# Nanobody mutations against a bacterial nucleotidyltransferase domain

The starting design is a nanobody that, as modelled, lays its CDR3 loop and part of its framework against a helix of its target, a bacterial nucleotidyltransferase domain-containing protein. All structures and binding effects here are computed predictions, not experimental observations.

Target sequence: MESENKNLLKLKELVTGFLKDEKVTILVFGSRARKENLPFSDVDIGIMPHNGFSDIKLALLREKIEDSSIPYKVDIVNLAEVSQGFRKEVLKDAVIWKD

Starting nanobody: QVQLVESGGGLVQAGGSLRLSCAASGRTSGIKSMGWFRQAPGKEREFVAVVSWSSGSTDYAHSVKGRFTISRDNAKNTVYLQMNSLKPEDTAVYYCAVVVRRGGGTLYIYWGQGTQVTVSS

Numbering runs sequentially along each chain and follows no antibody scheme. In the binder's CDR3, Val99 packs against the target's Ile56 and Ala59, Leu107 against Asp55 and Ala59, and Ile109 against Ala59, Leu60 and Glu63, while Tyr108 lies against Arg62 and hydrogen-bonds to it. From the framework, Phe37 meets the target's Ile56 and Leu60, and Trp111 rests on Leu60 and hydrogen-bonds to Glu63. Lys32 in CDR1 forms salt bridges with the target's Asp55 and Glu81.

Each variant is built on, and compared with, the best design so far, called the baseline.

## 1. Position 101

Mutating arginine 101 to lysine in CDR3 is predicted to be harmless but no help, so the baseline stands. Both side chains are long and positive, and both only graze the target's Glu81.

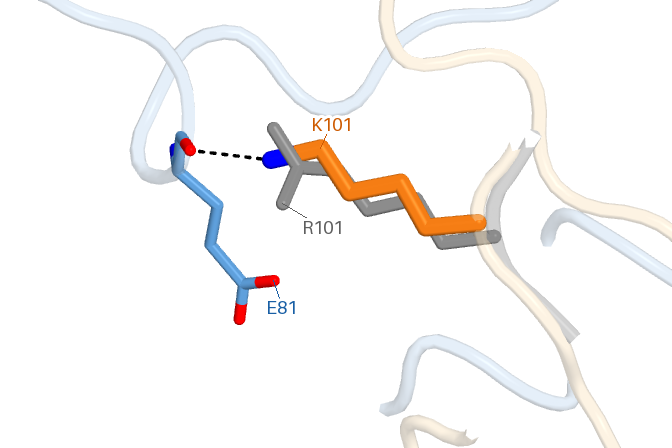
Arginine 101 to lysine beside the target's Glu81, with the old side chain gray, the new one orange and target residues blue. Each close-up shows one of several predicted models, with close polar atoms joined by dashes; the discussion ignores those that don't recur across predictions.

## 2. Position 104

With glycine 104 to valine in CDR3, the modelled interface improves, and this variant becomes the baseline. Glycine merely brushes the target's Val77, whereas valine packs against Phe86, probably helping by burying nonpolar surface. The binder's Arg45 also gains a salt bridge to the target's Glu63.

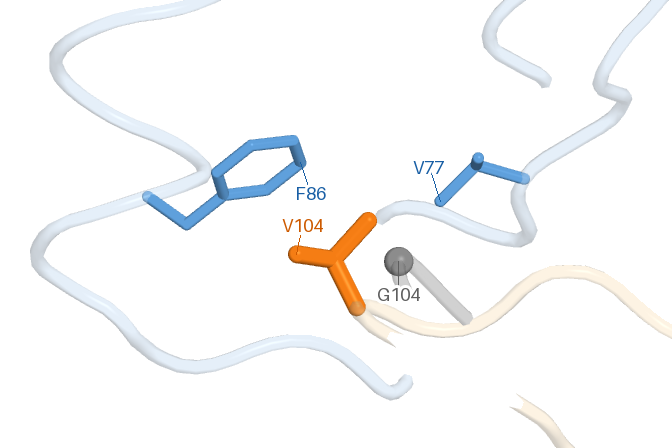
Glycine 104 to valine, with the target's Val77 and Phe86.

## 3. Positions 50, 104 and 109

Combining valine 50 to threonine, valine 104 to aspartate and isoleucine 109 to valine brings a large predicted loss, and the model cannot place the nanobody reliably. In the baseline, Val50 in CDR2 skims the target's Ile56, Val104 meets Phe86, and Ile109 covers Ile56, Ala59, Leu60 and Glu63. All three mutations reduce hydrophobic character, but their effects cannot be separated.

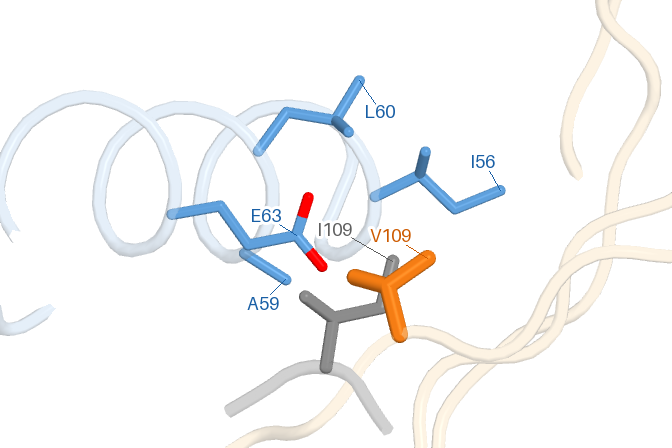
Isoleucine 109 to valine, with the target's Ile56, Ala59, Leu60 and Glu63.

## 4. Positions 101, 106 and 107

The variant carrying arginine 101 to asparagine, threonine 106 to glutamate and leucine 107 to tryptophan badly underperforms in silico and has no trustworthy pose. Arg101 in the baseline hydrogen-bonds to the backbone of the target's Glu81, Thr106 sits loosely near Arg62 and Asp75 to Val77, and Leu107 packs against Asp55, Leu58 and Ala59. Added negative charge near an acidic surface, or tryptophan's bulk, could be responsible.

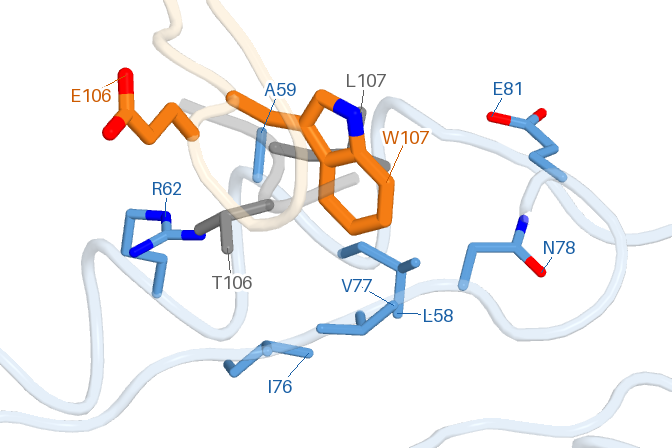
Leucine 107 to tryptophan and threonine 106 to glutamate, with target residues including Leu58, Ala59, Arg62 and Val77.

## 5. Position 109

Isoleucine 109 to arginine is predicted to diminish binding sharply, leaving the complex's arrangement uncertain. Isoleucine covers the target's Ile56, Ala59 and Leu60 alongside Glu63. Despite that nearby acid, a long charged side chain probably suits this mostly nonpolar patch poorly.

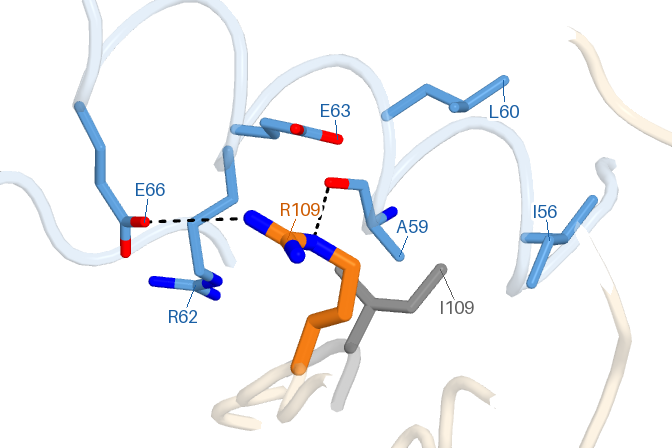
Isoleucine 109 to arginine, with target residues including Ile56, Ala59, Leu60 and Glu63.

## 6. Position 108

On mutating tyrosine 108 to glycine, the modelled interface deteriorates severely, and no dependable pose emerges. The tyrosine ring rests against the target's Arg62, a favorable partner for aromatic groups. Glycine removes that surface and may also loosen the loop.

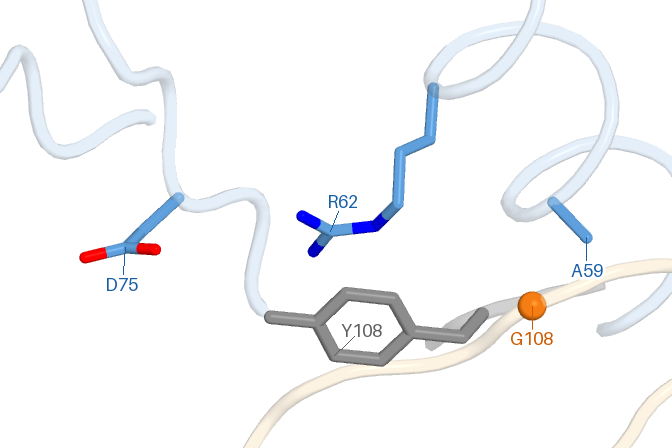
Tyrosine 108 to glycine, with the target's Ala59, Arg62 and Asp75.

## 7. Positions 101, 106 and 109

Arginine 101 to leucine, threonine 106 to asparagine and isoleucine 109 to glutamate are together predicted to be very harmful, with no reliable placement. Leucine cannot make Arg101's hydrogen bond to the target's Glu81 backbone, Thr106 has only light contacts to lose, and glutamate puts an acid where Ile109 meets the target's Leu60 and Glu63. Repulsion there is plausible but not isolated.

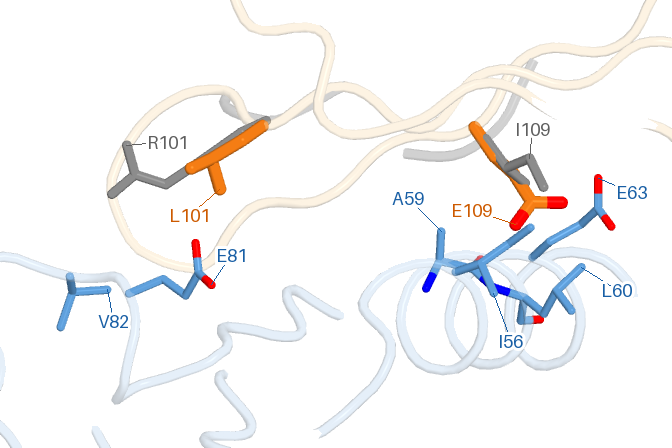
Isoleucine 109 to glutamate and arginine 101 to leucine, laid onto the earlier design's pose, with target residues including Leu60, Glu63 and Glu81.

## 8. Position 101

Arginine 101 to tyrosine gives a predicted loss. The hydrogen bond to the target's Glu81 backbone gives way to glancing contact with Asn78 and Glu81, although the binder's Thr106 now packs against the target's Asp75. Since lysine was tolerated earlier, a flexible positive side chain seems to suit this position.

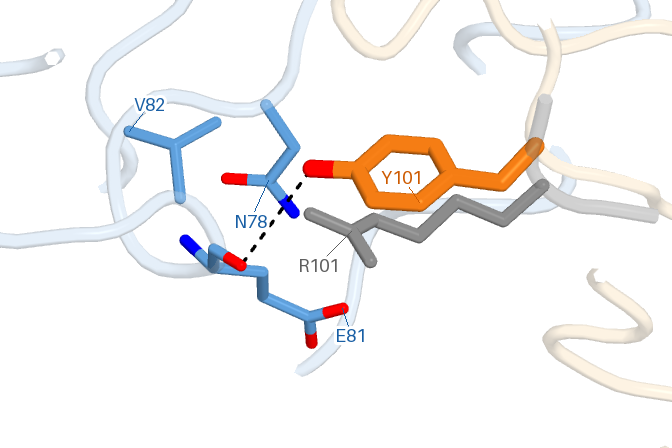
Arginine 101 to tyrosine, with the target's Asn78, Glu81 and Val82.

## 9. Position 107

With leucine 107 to arginine, the design underperforms by a wide margin in silico and its pose is unresolved. Leucine fits against the target's Asp55, Leu58 and Ala59. Arginine's charge apparently cannot substitute for that packing, even with an aspartate close by.

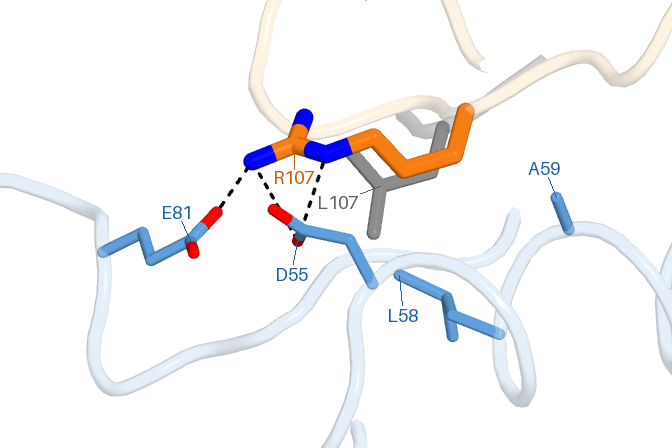
Leucine 107 to arginine, with the target's Asp55, Leu58, Ala59 and Glu81.

## 10. Positions 106, 107 and 108

The variant with threonine 106 to glutamine, leucine 107 to tyrosine and tyrosine 108 to tryptophan outperforms the baseline in silico, and all three mutations are carried forward. Gln106 packs against the target's Val77, which threonine only brushed. Tyr107 keeps leucine's contacts, reaches the target's Glu81 with packing and a hydrogen bond, and bonds through its backbone to Arg62. Trp108 maintains the aromatic contact with Arg62.

Elsewhere, the binder's Arg101 gains a salt bridge to Glu81 as Lys32 loses one, Val104 shifts from the target's Phe86 to Glu81, and Val50 replaces Phe37 against the target's Ile56. This variant alone cannot apportion the credit.

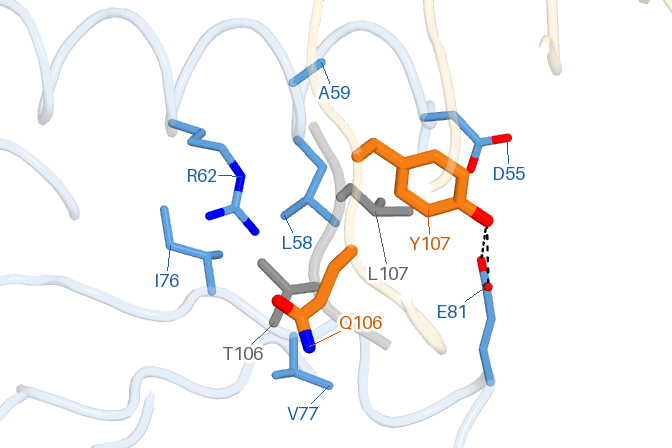
Leucine 107 to tyrosine and threonine 106 to glutamine, with target residues including Asp55, Leu58, Arg62, Val77 and Glu81.

## 11. Position 105

Glycine 105 to alanine is predicted to diminish binding. Glycine's backbone hydrogen-bonds to the target's Asn78 backbone and to Glu81. Alanine keeps the Asn78 bond and packs against both residues, but the bond to Glu81 goes, as does the binder's Arg101 salt bridge, and Val104 returns to the target's Phe86. Even a methyl group seems enough to displace this closely fitted loop.

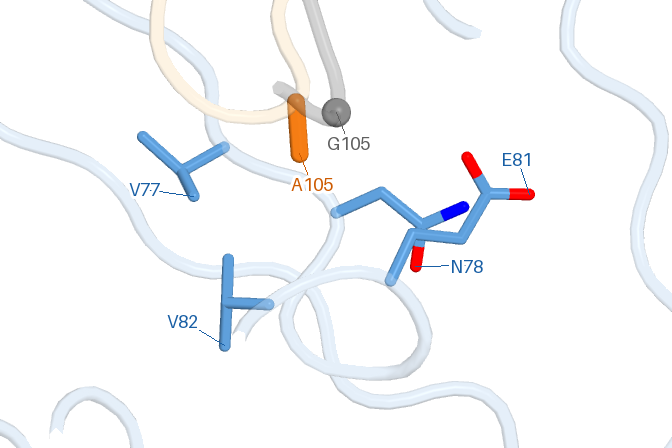
Glycine 105 to alanine, with the target's Val77, Asn78, Glu81 and Val82.

## 12. Positions 104, 105 and 106

A large predicted loss follows valine 104 to alanine, glycine 105 to serine and glutamine 106 to valine. Ala104 makes no lasting contact, where valine met the target's Glu81 and Val82. Ser105 trades glycine's backbone bonds for packing against the target's Val77, and Val106 only skims Arg62 and Ile76. The binder's Tyr107 also stops packing against Glu81, suggesting a loop shift that no single mutation can be blamed for.

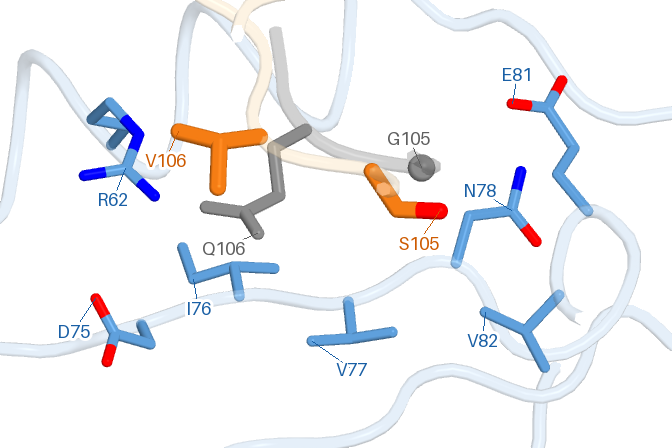
Glycine 105 to serine and glutamine 106 to valine, with target residues including Arg62, Ile76, Val77, Asn78 and Glu81.

## 13. Positions 105, 106 and 107

With glycine 105 to asparagine, glutamine 106 to arginine and tyrosine 107 to arginine, the modelled interface deteriorates drastically, and no credible pose remains. The mutations simultaneously alter the residues that bond to the target's Asn78, cover Val77, and bridge the helix to Glu81. Their individual costs are unknown.

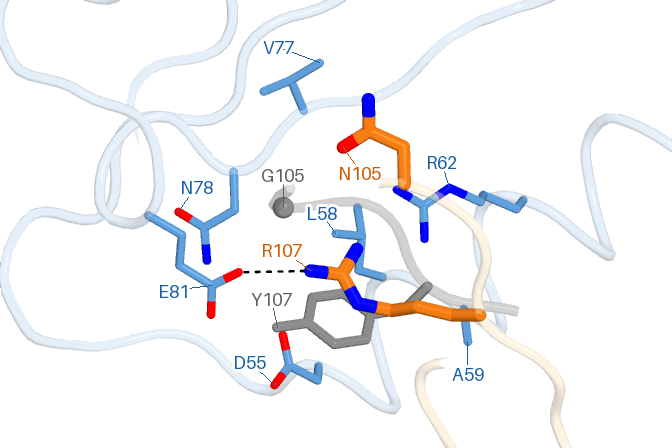
Tyrosine 107 to arginine and glycine 105 to asparagine, with target residues including Asp55, Leu58, Asn78 and Glu81.

## 14. Position 107

Tyrosine 107 to asparagine is predicted to be highly harmful. Only the backbone bond to the target's Arg62 survives at this position, as asparagine appears too small and polar to span Asp55, Leu58, Ala59 and Glu81. The binder's Val104 and Gln106 also lose packing, which a restored Lys32 salt bridge to Glu81 does not offset.

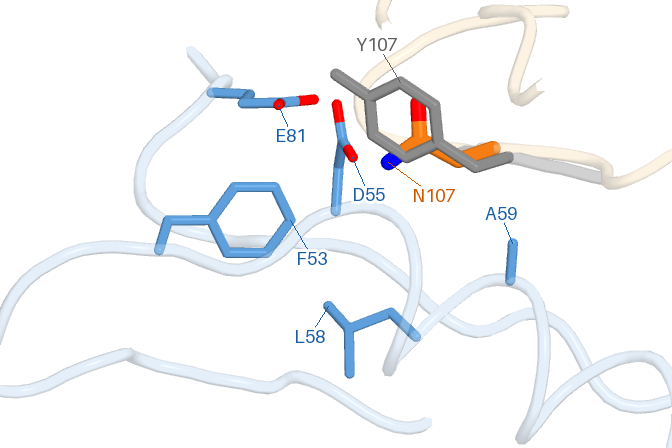
Tyrosine 107 to asparagine, with the target's Phe53, Asp55, Leu58, Ala59 and Glu81.

## 15. Position 107

Tyrosine 107 to arginine, on its own, underperforms heavily in silico. Arginine keeps the packing along the target's helix and the backbone bond to Arg62, and forms salt bridges with Asp55 and Glu81. However, the binder's Arg101 loses its Glu81 salt bridge, and Val104 and Gln106 lose packing. The ring may support the surrounding loop in a way that added charge cannot.

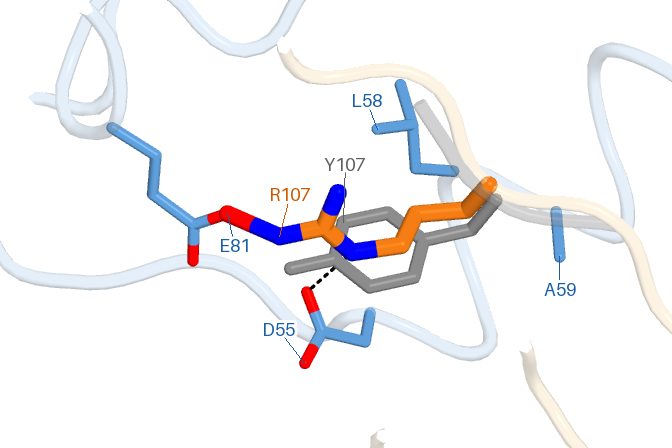
Tyrosine 107 to arginine, with the target's Asp55, Leu58, Ala59 and Glu81.

## 16. Position 109

Isoleucine 109 to arginine, now on the Tyr107 baseline, again produces a large predicted loss with no settled pose. Isoleucine here packs against the target's Ala59, Leu60 and Glu63. The same result in both backgrounds suggests that this site needs its nonpolar cover.

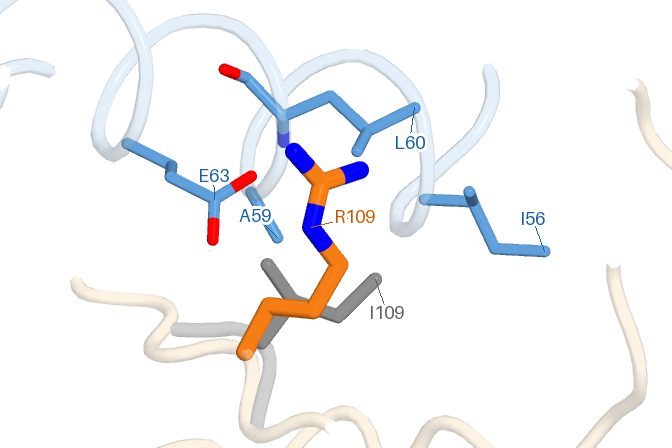
Isoleucine 109 to arginine, laid onto the earlier design's pose, with the target's Ile56, Ala59, Leu60 and Glu63.

## 17. Position 107

Tyrosine 107 to isoleucine is predicted to diminish binding greatly. Isoleucine retains the target's Asp55 and Ala59 but misses Leu58 and Glu81 and makes neither of tyrosine's hydrogen bonds. The binder's Gly105 also loses its backbone bond to the target's Asn78, and Arg101 its salt bridge. Hydrophobicity alone seems insufficient without tyrosine's reach and shape.

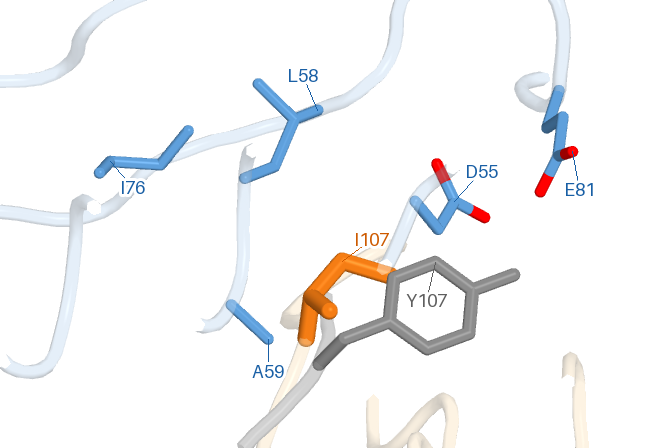
Tyrosine 107 to isoleucine, with the target's Asp55, Leu58, Ala59, Ile76 and Glu81.

## 18. Position 32

Lysine 32 to serine in CDR1 is predicted to boost binding, and it joins the baseline. Lysine by now only grazes the target's Asp55. Serine hydrogen-bonds to it, and the binder's neighboring Ser33 gains a bond to it too. A short hydroxyl side chain probably lets CDR1 settle closer.

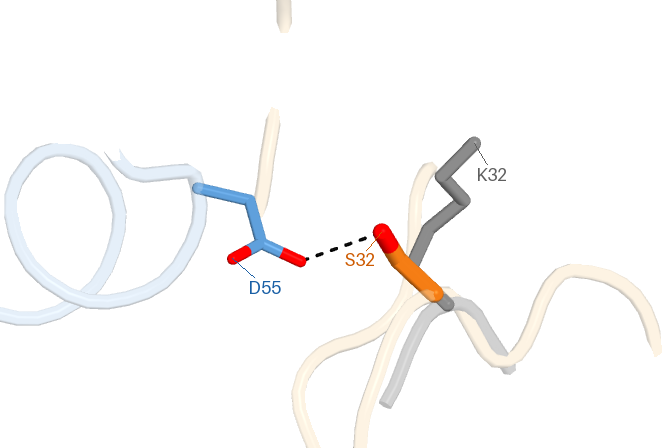
Lysine 32 to serine, with the target's Asp55.

## 19. Position 32

With serine 32 to valine, the modelled interface deteriorates, so serine stays. Valine packs against the target's Asp55 but has no hydroxyl to bond with it, and the binder's Val99 loses its packing against the target's Ala59. A small hydrogen-bond donor appears to matter more here than contact alone.

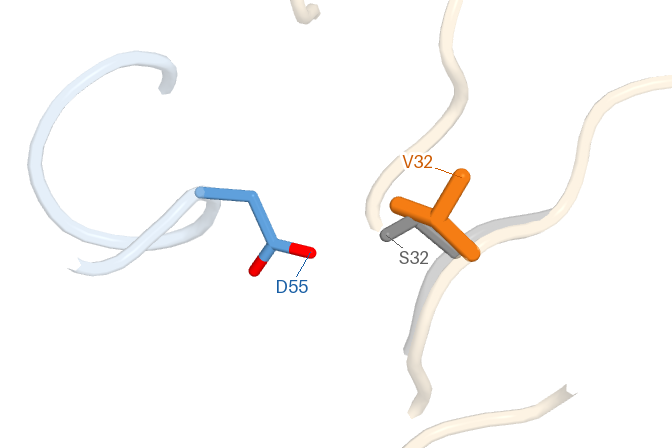
Serine 32 to valine, with the target's Asp55.

## The resulting design

The best design overall is variant 18, carrying Ser32, Val104, Gln106, Tyr107 and Trp108. It far outperforms the starting nanobody in silico, and its interface is predicted with confidence.

Final nanobody: QVQLVESGGGLVQAGGSLRLSCAASGRTSGISSMGWFRQAPGKEREFVAVVSWSSGSTDYAHSVKGRFTISRDNAKNTVYLQMNSLKPEDTAVYYCAVVVRRGVGQYWIYWGQGTQVTVSS

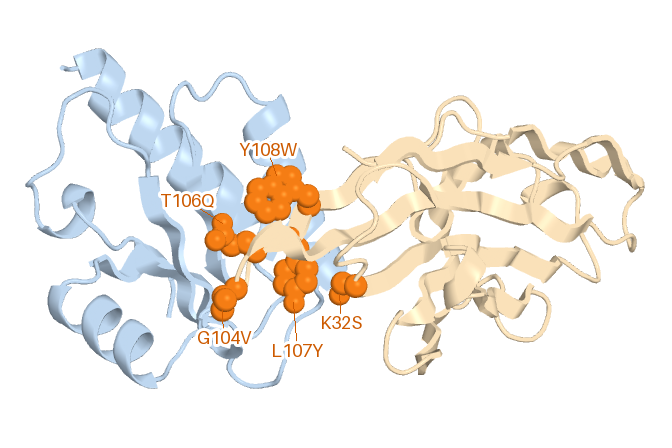
The whole final complex, with the target pale blue, the binder pale orange and side chains that differ from the start as orange spheres.

## What the predictions favor

Along the target's helix, the predictions favor nonpolar cover for Ile56, Ala59 and Leu60, supplied by the binder's Ile109 with Phe37, Val50, Val99 and Trp111. They favor an aromatic ring at binder position 108 against the target's Arg62, and tyrosine at 107 to span Leu58 and Ala59 while hydrogen-bonding to Glu81.

Near the target's Val77 to Val82, the preferred loop has valine at 104 for packing, glycine at 105 for close backbone bonding, and a long positive residue at 101. Gln106 covers Val77, though its contribution is never isolated. The target's Asp55 is best met by serine at binder position 32.

The models argue against arginine at 107 or 109, asparagine or isoleucine in place of Tyr107, glycine at 108, tyrosine at 101, valine at 32 and even a small side chain at 105. Although this surface is acidic, the predictions favor close fit and well-placed hydrogen bonds over extra positive charge.